Scientist: The target is an HCP-like protein from Glomeraceae: MEGIEMLKYAAENGLVMGQTFLGEAYERGQIGEKINDKEAIKFYFKAAKQNRGYYSHVAQLRLRDFRASNKILAGEEDIENVIKIYVEELKYYYDGKEKMLENIH

The starting nanobody, numbered sequentially along its chain, is: QVQLQESGGGLEQPGGSLRLSCATSGVTISSNDMGWYRQAPGKQRELVATFGSTRRPAYADFVEGRFTISRDNAKNTVYLQMNGLRPEDTAVYYCHAVQFNFKGFSYTEYWGQGTQVTVSS

Structure prediction before any mutation:
């Protein structure tokens, strides 16, 4: 196992997959032995905002789940805009099915 | 090496149901992301439902609780149960797999050939 430190390093360096996986780790309580929805949303937002590849799309769907459960706080309207924009942007992504993501590694 | 074979599409009336199946080989569905996309004529391919290494599935907003993704790990098969079908659901539905690379932080996407779902107007 590469461990949580490797996920943190990947996420800090802007890797979409790392940000999404780190968000999942926080959501499932795998960091600090407790669920941390605030940190999960933060990293999902970073991944979704990049709008690159499958894992940005996963992050977008996770943010929609948090929105539906009222876990996205007042004043986070940028997240709502990101969620709305991604439906239109996904069309562009799937026109380029090849791996054209800048930060996958 | 990786093969994804969809089945279960067809013609339905509004409000009807279909169950799509995706038989897989060359990828283990319990350890990889699996999902369903659709592409309507003149439109881009769009995600319908996915479940990955996480325990809960995710669905596009237009699903509105009508579809359910599930899996049978023993049969290496993924399903999409489609209820409350609407004419807007008419599309080719594609099985999708994301195989995680052991080198970390890289992955390959695989697609089936698609199965047609037609909902009469």
């Amino acid at each position: 196992m590469e461990g949580i430190e490797m996920l943190k390093y990947a996420a800090e360096n802007g890797l979409v997959m790392g940000q999404t996986f780190l968000g999942e780790a926080y959501e499932r309580g795998q960091i600090g032995e407790k669920i941390n929805d605030k940190e999960a949303i933060k990293f999902y937002f970073k991944a979704a905002k990049q709008n690159r590849g499958y894992y940005s799309h996963v992050a977008q769907l996770r943010l929609r789940d948090f929105r539906a459960s009222n876990k996205i706080l007042a004043g986070e309207e940028d997240i709502e805009n990101v969620i709305k924009i991604y439906v239109e942007e996904l069309k562009y992504y799937y026109d380029g099915k090849e791996k054209m993501l800048e930060n996958i590694h | 090496q990786v093969q994804l074979q969809e089945s279960g599409g067809g013609l339905e009336q509004p409000g009807g149901s279909l169950r799509l199946s995706c038989a897989t080989s060359g990828v283990t569905i319990s350890s990889n992301d699996m999902g369903w996309y659709r592409q309507a004529p003149g439109k881009q391919r769009e995600l319908v439902a996915t479940f990955g290494s996480t325990r809960r599935p995710a669905y596009a907003d237009f699903v509105e609780g009508r579809f359910t993704i599930s899996r049978d790990n023993a049969k290496n098969t993924v399903y999409l149960q489609m209820n409350g079908l609407r004419p807007e659901d008419t599309a080719v539905y594609y099985c999708h797999a994301v195989q995680f690379n052991f080198k970390g932080f890289s992955y390959t996407e695989y697609w089936g050939q698609g199965t047609q779902v037609t909902v009469s107007s």

Colleague: All structures and outcomes here are computed predictions, with no assay behind them.

Scientist: What does A58I in the binder's CDR2 do?

Colleague: It comes out ahead in the prediction and becomes the parent. The starting design has no reliable pose, whereas Ile58 settles against target Val58, Leu61 and Arg62. The larger hydrophobic side chain probably provides an anchor that alanine cannot.

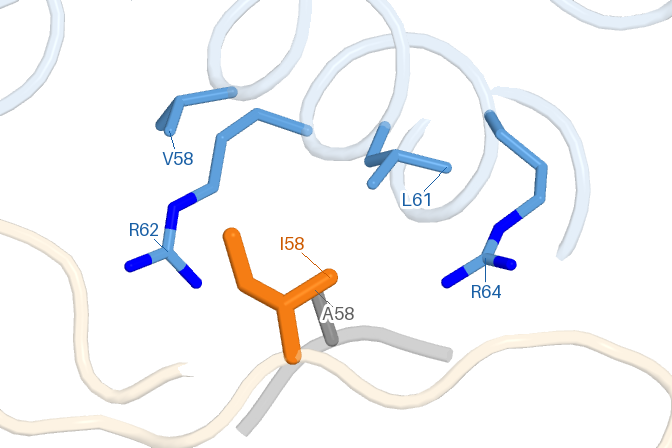
A58I beside target Val58, Leu61, Arg62 and Arg64, with the old side chain gray, the new one orange and target residues blue. Each close-up shows one of several predicted models, with close polar atoms joined by dashes; only those that persist from model to model count as bonds in the text.

Scientist: And D33S in CDR1 together with R55W in CDR2?

Colleague: Predicted binding is improved, and both carry forward. Ser33 keeps aspartate's contact with target Tyr54 but loses its hydrogen bond to Tyr55. Binder Arg55 has no consistent partner, while Trp55 lies against target Arg28. Replacing a positive charge with a ring may suit that arginine, though neither substitution is isolated.

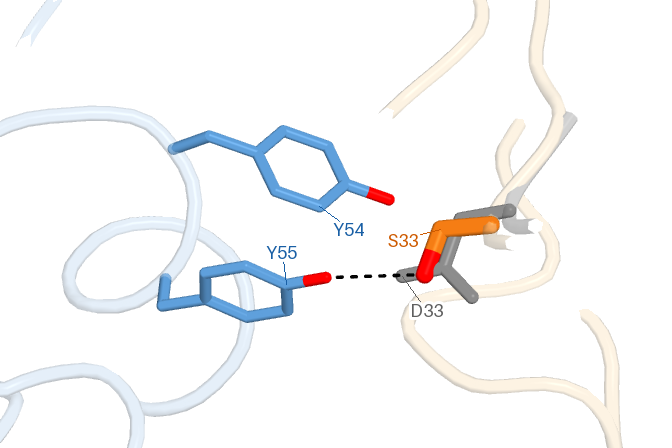
D33S with target Tyr54 and Tyr55.

Scientist: How about S53Y in CDR2?

Colleague: The modelled interaction gets much weaker. The parent's Ser53 touches target Phe21 and hydrogen-bonds to Glu24, but with tyrosine no dependable pose emerges. There is probably too little room for a ring.

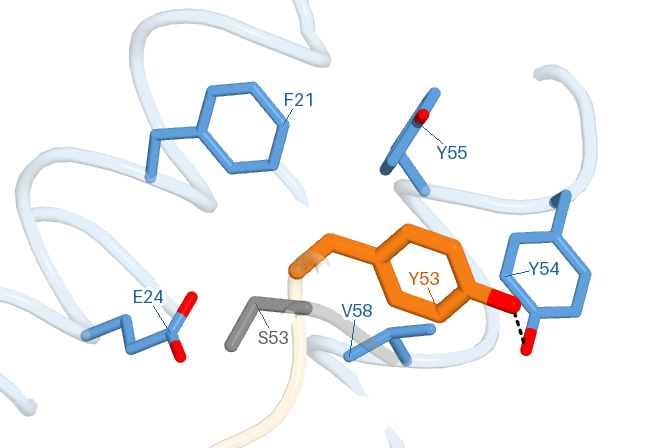
S53Y among target Phe21, Glu24, Tyr54, Tyr55 and Val58.

Scientist: What happens with Y107I in CDR3?

Colleague: That variant is predicted to bind far worse. Binder Tyr107 rests on target Met17 and Tyr55, and the isoleucine version cannot be placed with confidence. A shorter, branched side chain presumably cannot replace the broad aromatic face.

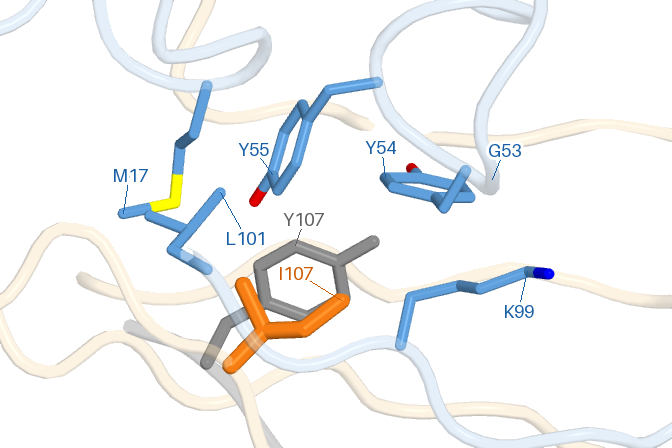
Y107I overlaid on the parent's pose, near target Met17, Gly53, Tyr54 and Tyr55.

Scientist: And V98L, also in CDR3?

Colleague: It falls far behind in the prediction. Binder Val98 nestles against target Tyr54 and Tyr55, while leucine leaves the pose uncertain. Both are hydrophobic, so the site seems sensitive to size and branching.

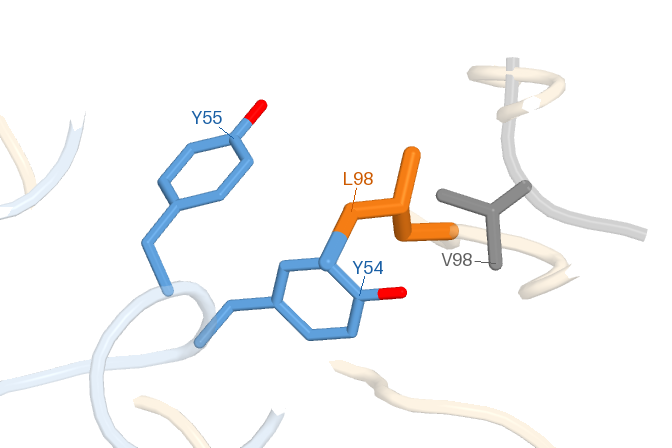
V98L next to target Tyr54 and Tyr55.

Scientist: What about E109D, further along CDR3?

Colleague: Predicted binding is sharply reduced. Binder Glu109 only grazes target Tyr54 and Lys97. Asp109 forms a salt bridge with target Arg52, but in a different pose, so this is no simple addition to the parent's interface. The contacts don't explain why so small a change moves the binder.

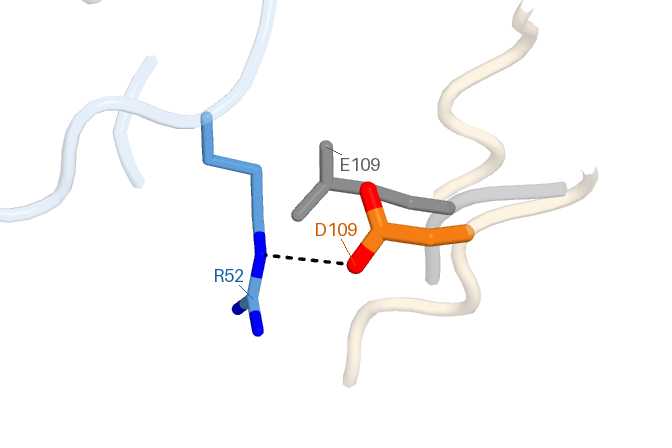
E109D and target Arg52, with the parent laid onto the variant's pose.

Scientist: Back in CDR2, what does I58V give?

Colleague: It is predicted to destabilize the complex greatly. Binder Ile58 reaches target Leu61 and Arg62, whereas valine keeps only Leu61 and the pose shifts. Like the original alanine, it appears too short for this patch.

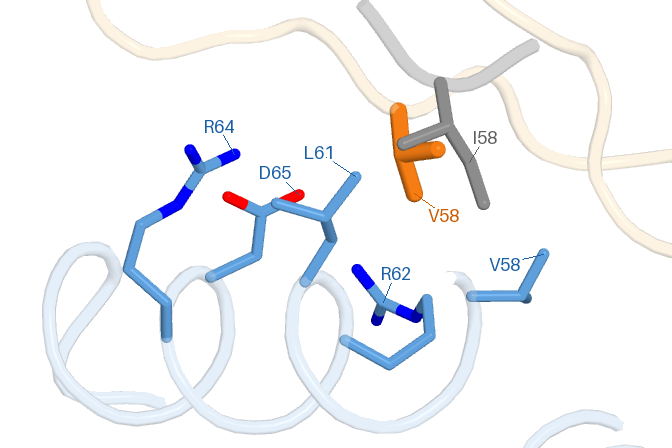
I58V facing target Val58, Leu61, Arg62, Arg64 and Asp65.

Scientist: Suppose R56F in CDR2 is paired with F100P in CDR3?

Colleague: The modelled interaction gets stronger, making this variant the parent. Binder Arg56 has a salt bridge with target Glu27 but also sits near the positive Arg62. Phe56 gives up the bridge and keeps the packing on Arg62, without the like charge. At binder position 100, proline retains target Met17 and loses Phe21, while binder Phe102 picks up both. Reduced repulsion or a reshaped loop could each contribute.

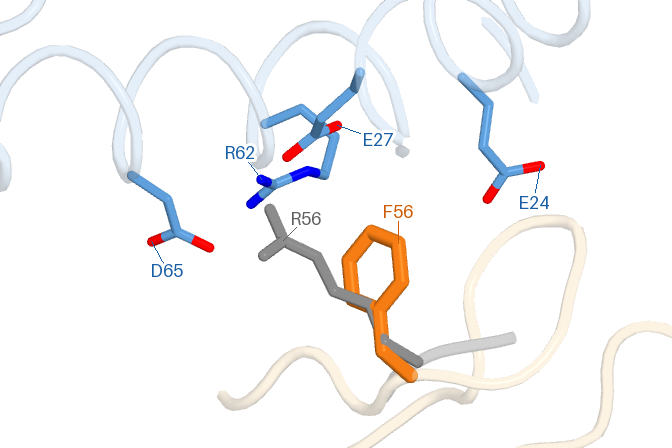
R56F with target Glu24, Glu27, Arg62 and Asp65.

Scientist: How does I58L fare?

Colleague: Predicted binding is essentially unchanged, so isoleucine stays. Leu58 keeps target Leu61 and Arg62 and adds Val58, while binder Thr50 gains packing on target Tyr54. Given the valine result, sufficient size seems to matter more here than exact branching.

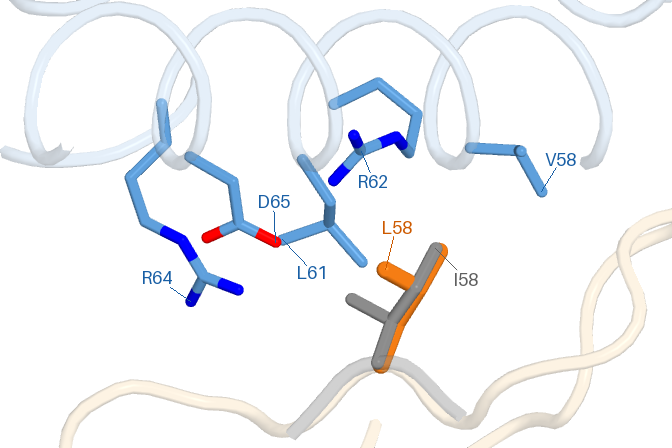
I58L beside target Val58, Leu61, Arg62, Arg64 and Asp65.

Scientist: And Y59Q in CDR2 with F105V in CDR3?

Colleague: The pair is predicted to bind worse. Binder residue 59 hydrogen-bonds to target Arg64 through its backbone either way. Binder Phe105 covers target Met6, Leu7, Ala10, Leu15, Met17, Gly18 and Ile104, of which valine retains just Leu15 and Met17. Lost hydrophobic coverage is the likelier cause, although Y59Q may share in it.

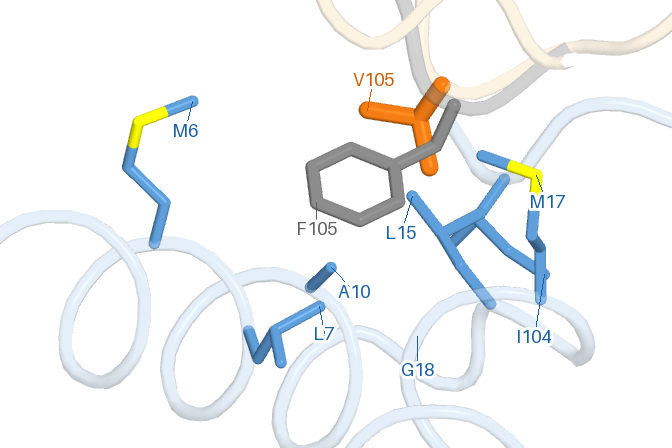
F105V among target Met6, Leu7, Ala10, Leu15, Met17, Gly18 and Ile104.

Scientist: What does V98W do?

Colleague: The modelled interaction weakens drastically. Valine's fit against target Tyr54 and Tyr55 gives way to an unresolved pose. As with leucine, the side chain is probably too large for the space.

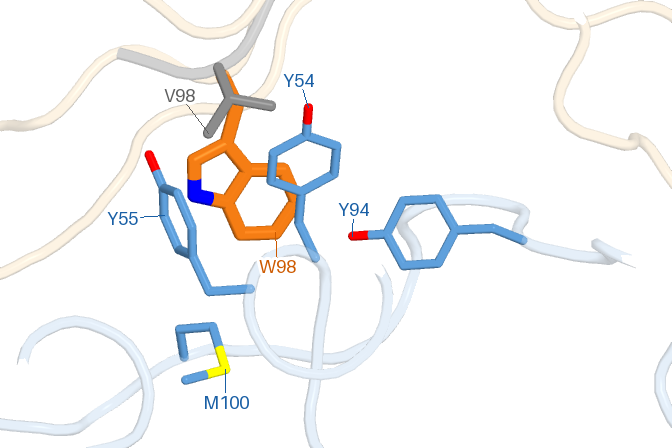
V98W superimposed on the parent's pose, with target Tyr54, Tyr55, Tyr94 and Met100.

Scientist: And T50K in CDR2?

Colleague: This variant comes out well behind in the prediction. Binder Thr50 hydrogen-bonds to target Tyr54, and with lysine no convincing pose is found. A long, charged side chain may be hard to accommodate where a small hydroxyl-bearing one fits.

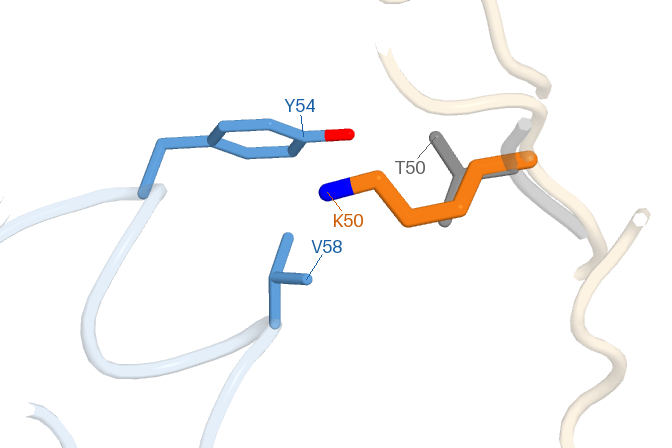
T50K placed on the parent's pose, beside target Tyr54 and Val58.

Scientist: What about F102V in CDR3?

Colleague: It is about level in the prediction, and the parent stands. Binder Phe102 lies on target Met17 and Phe21, which valine merely brushes, and binder Phe105 also loses target Leu7 and Met17. The contacts don't explain why these losses cost so little.

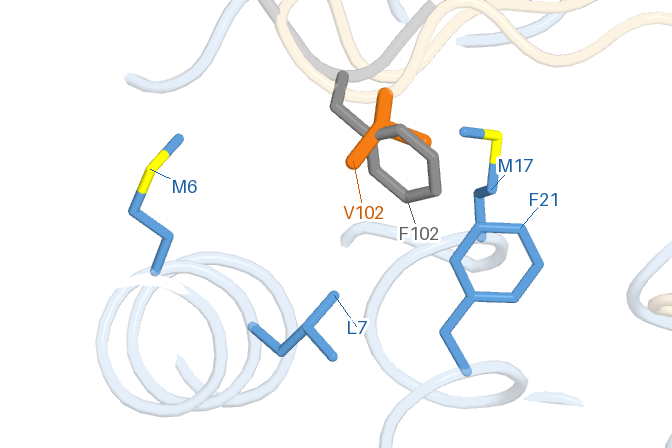
F102V near target Met6, Leu7, Met17 and Phe21.

Scientist: How does S53G turn out?

Colleague: It is predicted to stabilize the complex and is carried forward. Glycine gives up serine's packing on target Phe21 and hydrogen bond to Glu24, only skimming those residues, Tyr55 and Val58. Binder Phe56 also loses target Arg62. However, binder Ser33 now touches and hydrogen-bonds to target Tyr55, and binder Thr54 meets Phe21. Removing the side chain may let the neighbors settle closer, which fits the result with tyrosine.

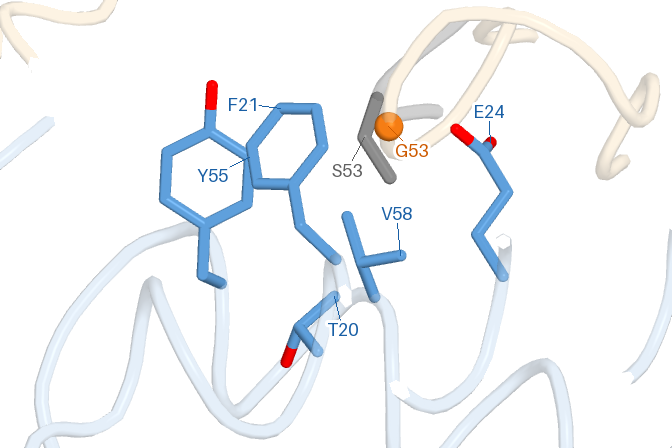
S53G with target Thr20, Phe21, Glu24, Tyr55 and Val58.

Scientist: What follows from G52F in CDR2 plus N101V in CDR3?

Colleague: Predicted binding is greatly reduced. Binder Gly52 makes a backbone hydrogen bond to target Tyr54. Phe52 instead contacts target Thr20, Phe21, Glu24, Tyr55 and Val58, but the pose shifts. Binder Ser33 loses its packing on Tyr55, and binder Thr54 loses Phe21 and its backbone bond to Glu24. Binder Asn101 hardly touches target Met17 and Val101 has no stable contact, so I suspect the ring displaces the loop, though it isn't tested alone.

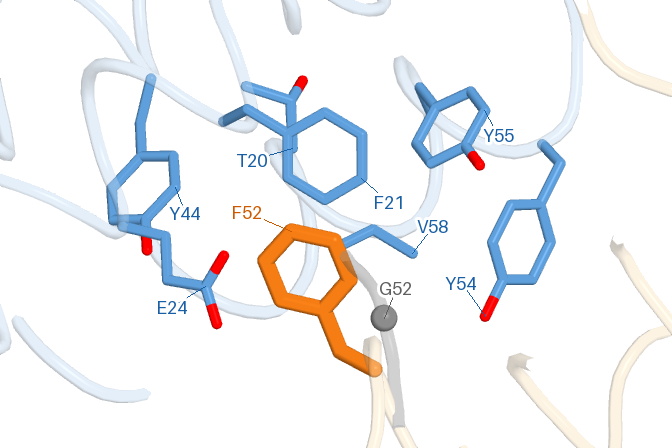
G52F among target Thr20, Phe21, Glu24, Tyr44, Tyr54, Tyr55 and Val58.

Scientist: And G52N with Y59L, both in CDR2?

Colleague: Together they are predicted to bind much worse. Asn52 trades glycine's bond to target Tyr54 for one to Glu24 and packing on Val58, while Leu59 preserves the backbone bond to target Arg64. Binder Thr50 gains packing on Tyr54, but binder Ser33 and Thr54 again lose target Tyr55 and Phe21, respectively. The repeated losses suggest that a side chain at 52 disturbs its neighbors, although Y59L could contribute.

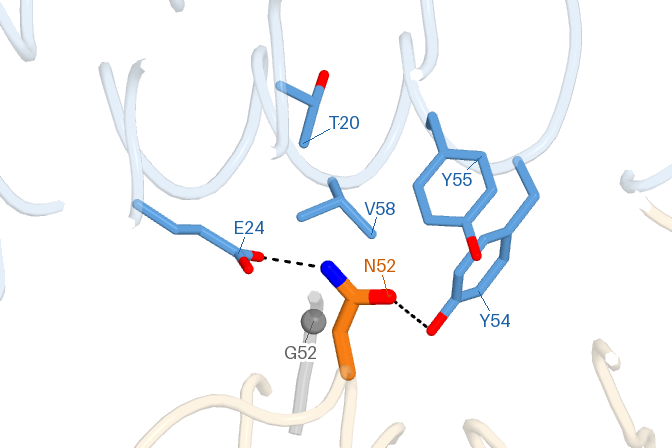
G52N beside target Thr20, Glu24, Tyr54, Tyr55 and Val58.

Scientist: What does T50Y do?

Colleague: The modelled interaction becomes far weaker. Tyr50 packs against target Tyr54 but lacks threonine's hydrogen bond. Binder Tyr37 gains target Tyr93, binder Gln44 moves from Tyr93 to Tyr92, and binder Phe56 regains Arg62. Meanwhile, binder Trp55 and Tyr107 lose packing on target Glu24 and Met17, respectively. Taken with lysine, this suggests a need for something small and polar.

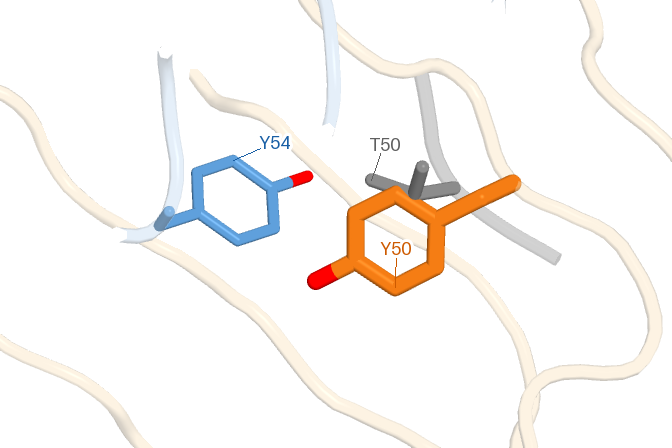
T50Y against target Tyr54.

Scientist: And W55Y in CDR2 alongside N101Y in CDR3?

Colleague: Predicted binding stays about the same, so neither is kept. Binder Tyr55 preserves tryptophan's backbone bond to target Glu24 and its contact with Arg28, losing only the packing on Glu24. Binder residue 101 just grazes target Met17 in either form. Either ring seems adequate at 55.

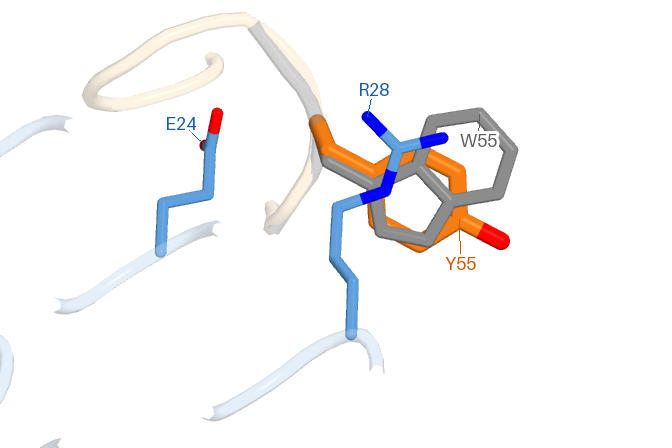
W55Y with target Glu24 and Arg28.

Scientist: Which design is best overall?

Colleague: The one carrying D33S, S53G, R55W, R56F, A58I and F100P. It is predicted to bind far better than the start, with a confidently modelled interface.

Its sequence is: QVQLQESGGGLEQPGGSLRLSCATSGVTISSNSMGWYRQAPGKQRELVATFGGTWFPIYADFVEGRFTISRDNAKNTVYLQMNGLRPEDTAVYYCHAVQPNFKGFSYTEYWGQGTQVTVSS

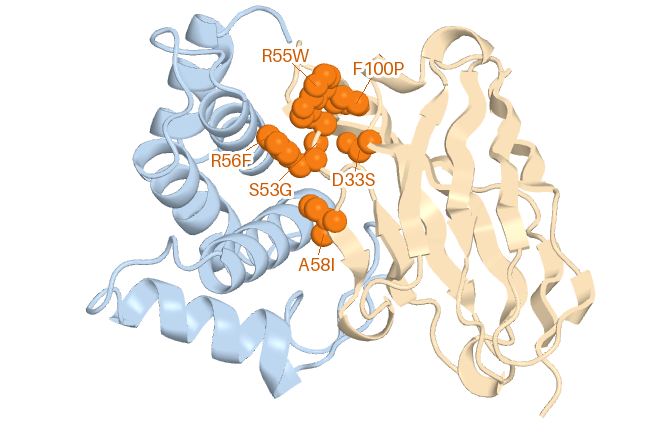
The final complex, with the target pale blue, the binder pale orange and side chains that differ from the start as orange spheres.

Scientist: So what does this target want from a binder?

Colleague: The predictions favor a close fit around target Tyr54 and Tyr55, supplied by binder Ser33, Thr50, Gly52, His96, Val98 and Tyr107. They favor a small polar residue at binder position 50, compact valine at 98, an aromatic at 107, and glycine at 53 and probably 52.

On either side, they favor isoleucine or leucine at binder position 58 against target Leu61 and Arg62, and probably a large hydrophobe at 105 over target Met6, Ala10, Leu15 and Met17. Binder Phe102 is more negotiable. Rings at binder positions 55 and 56 appear to suit target Glu24 and Arg28, though they only arrive in paired substitutions. Binder Tyr59 and Asp61 add a backbone bond and a salt bridge to target Arg64.

The predictions argue against bulk at binder positions 50, 52, 53 and 98, and against shortening 58 or 109. A new contact seems worth little if it displaces those around it.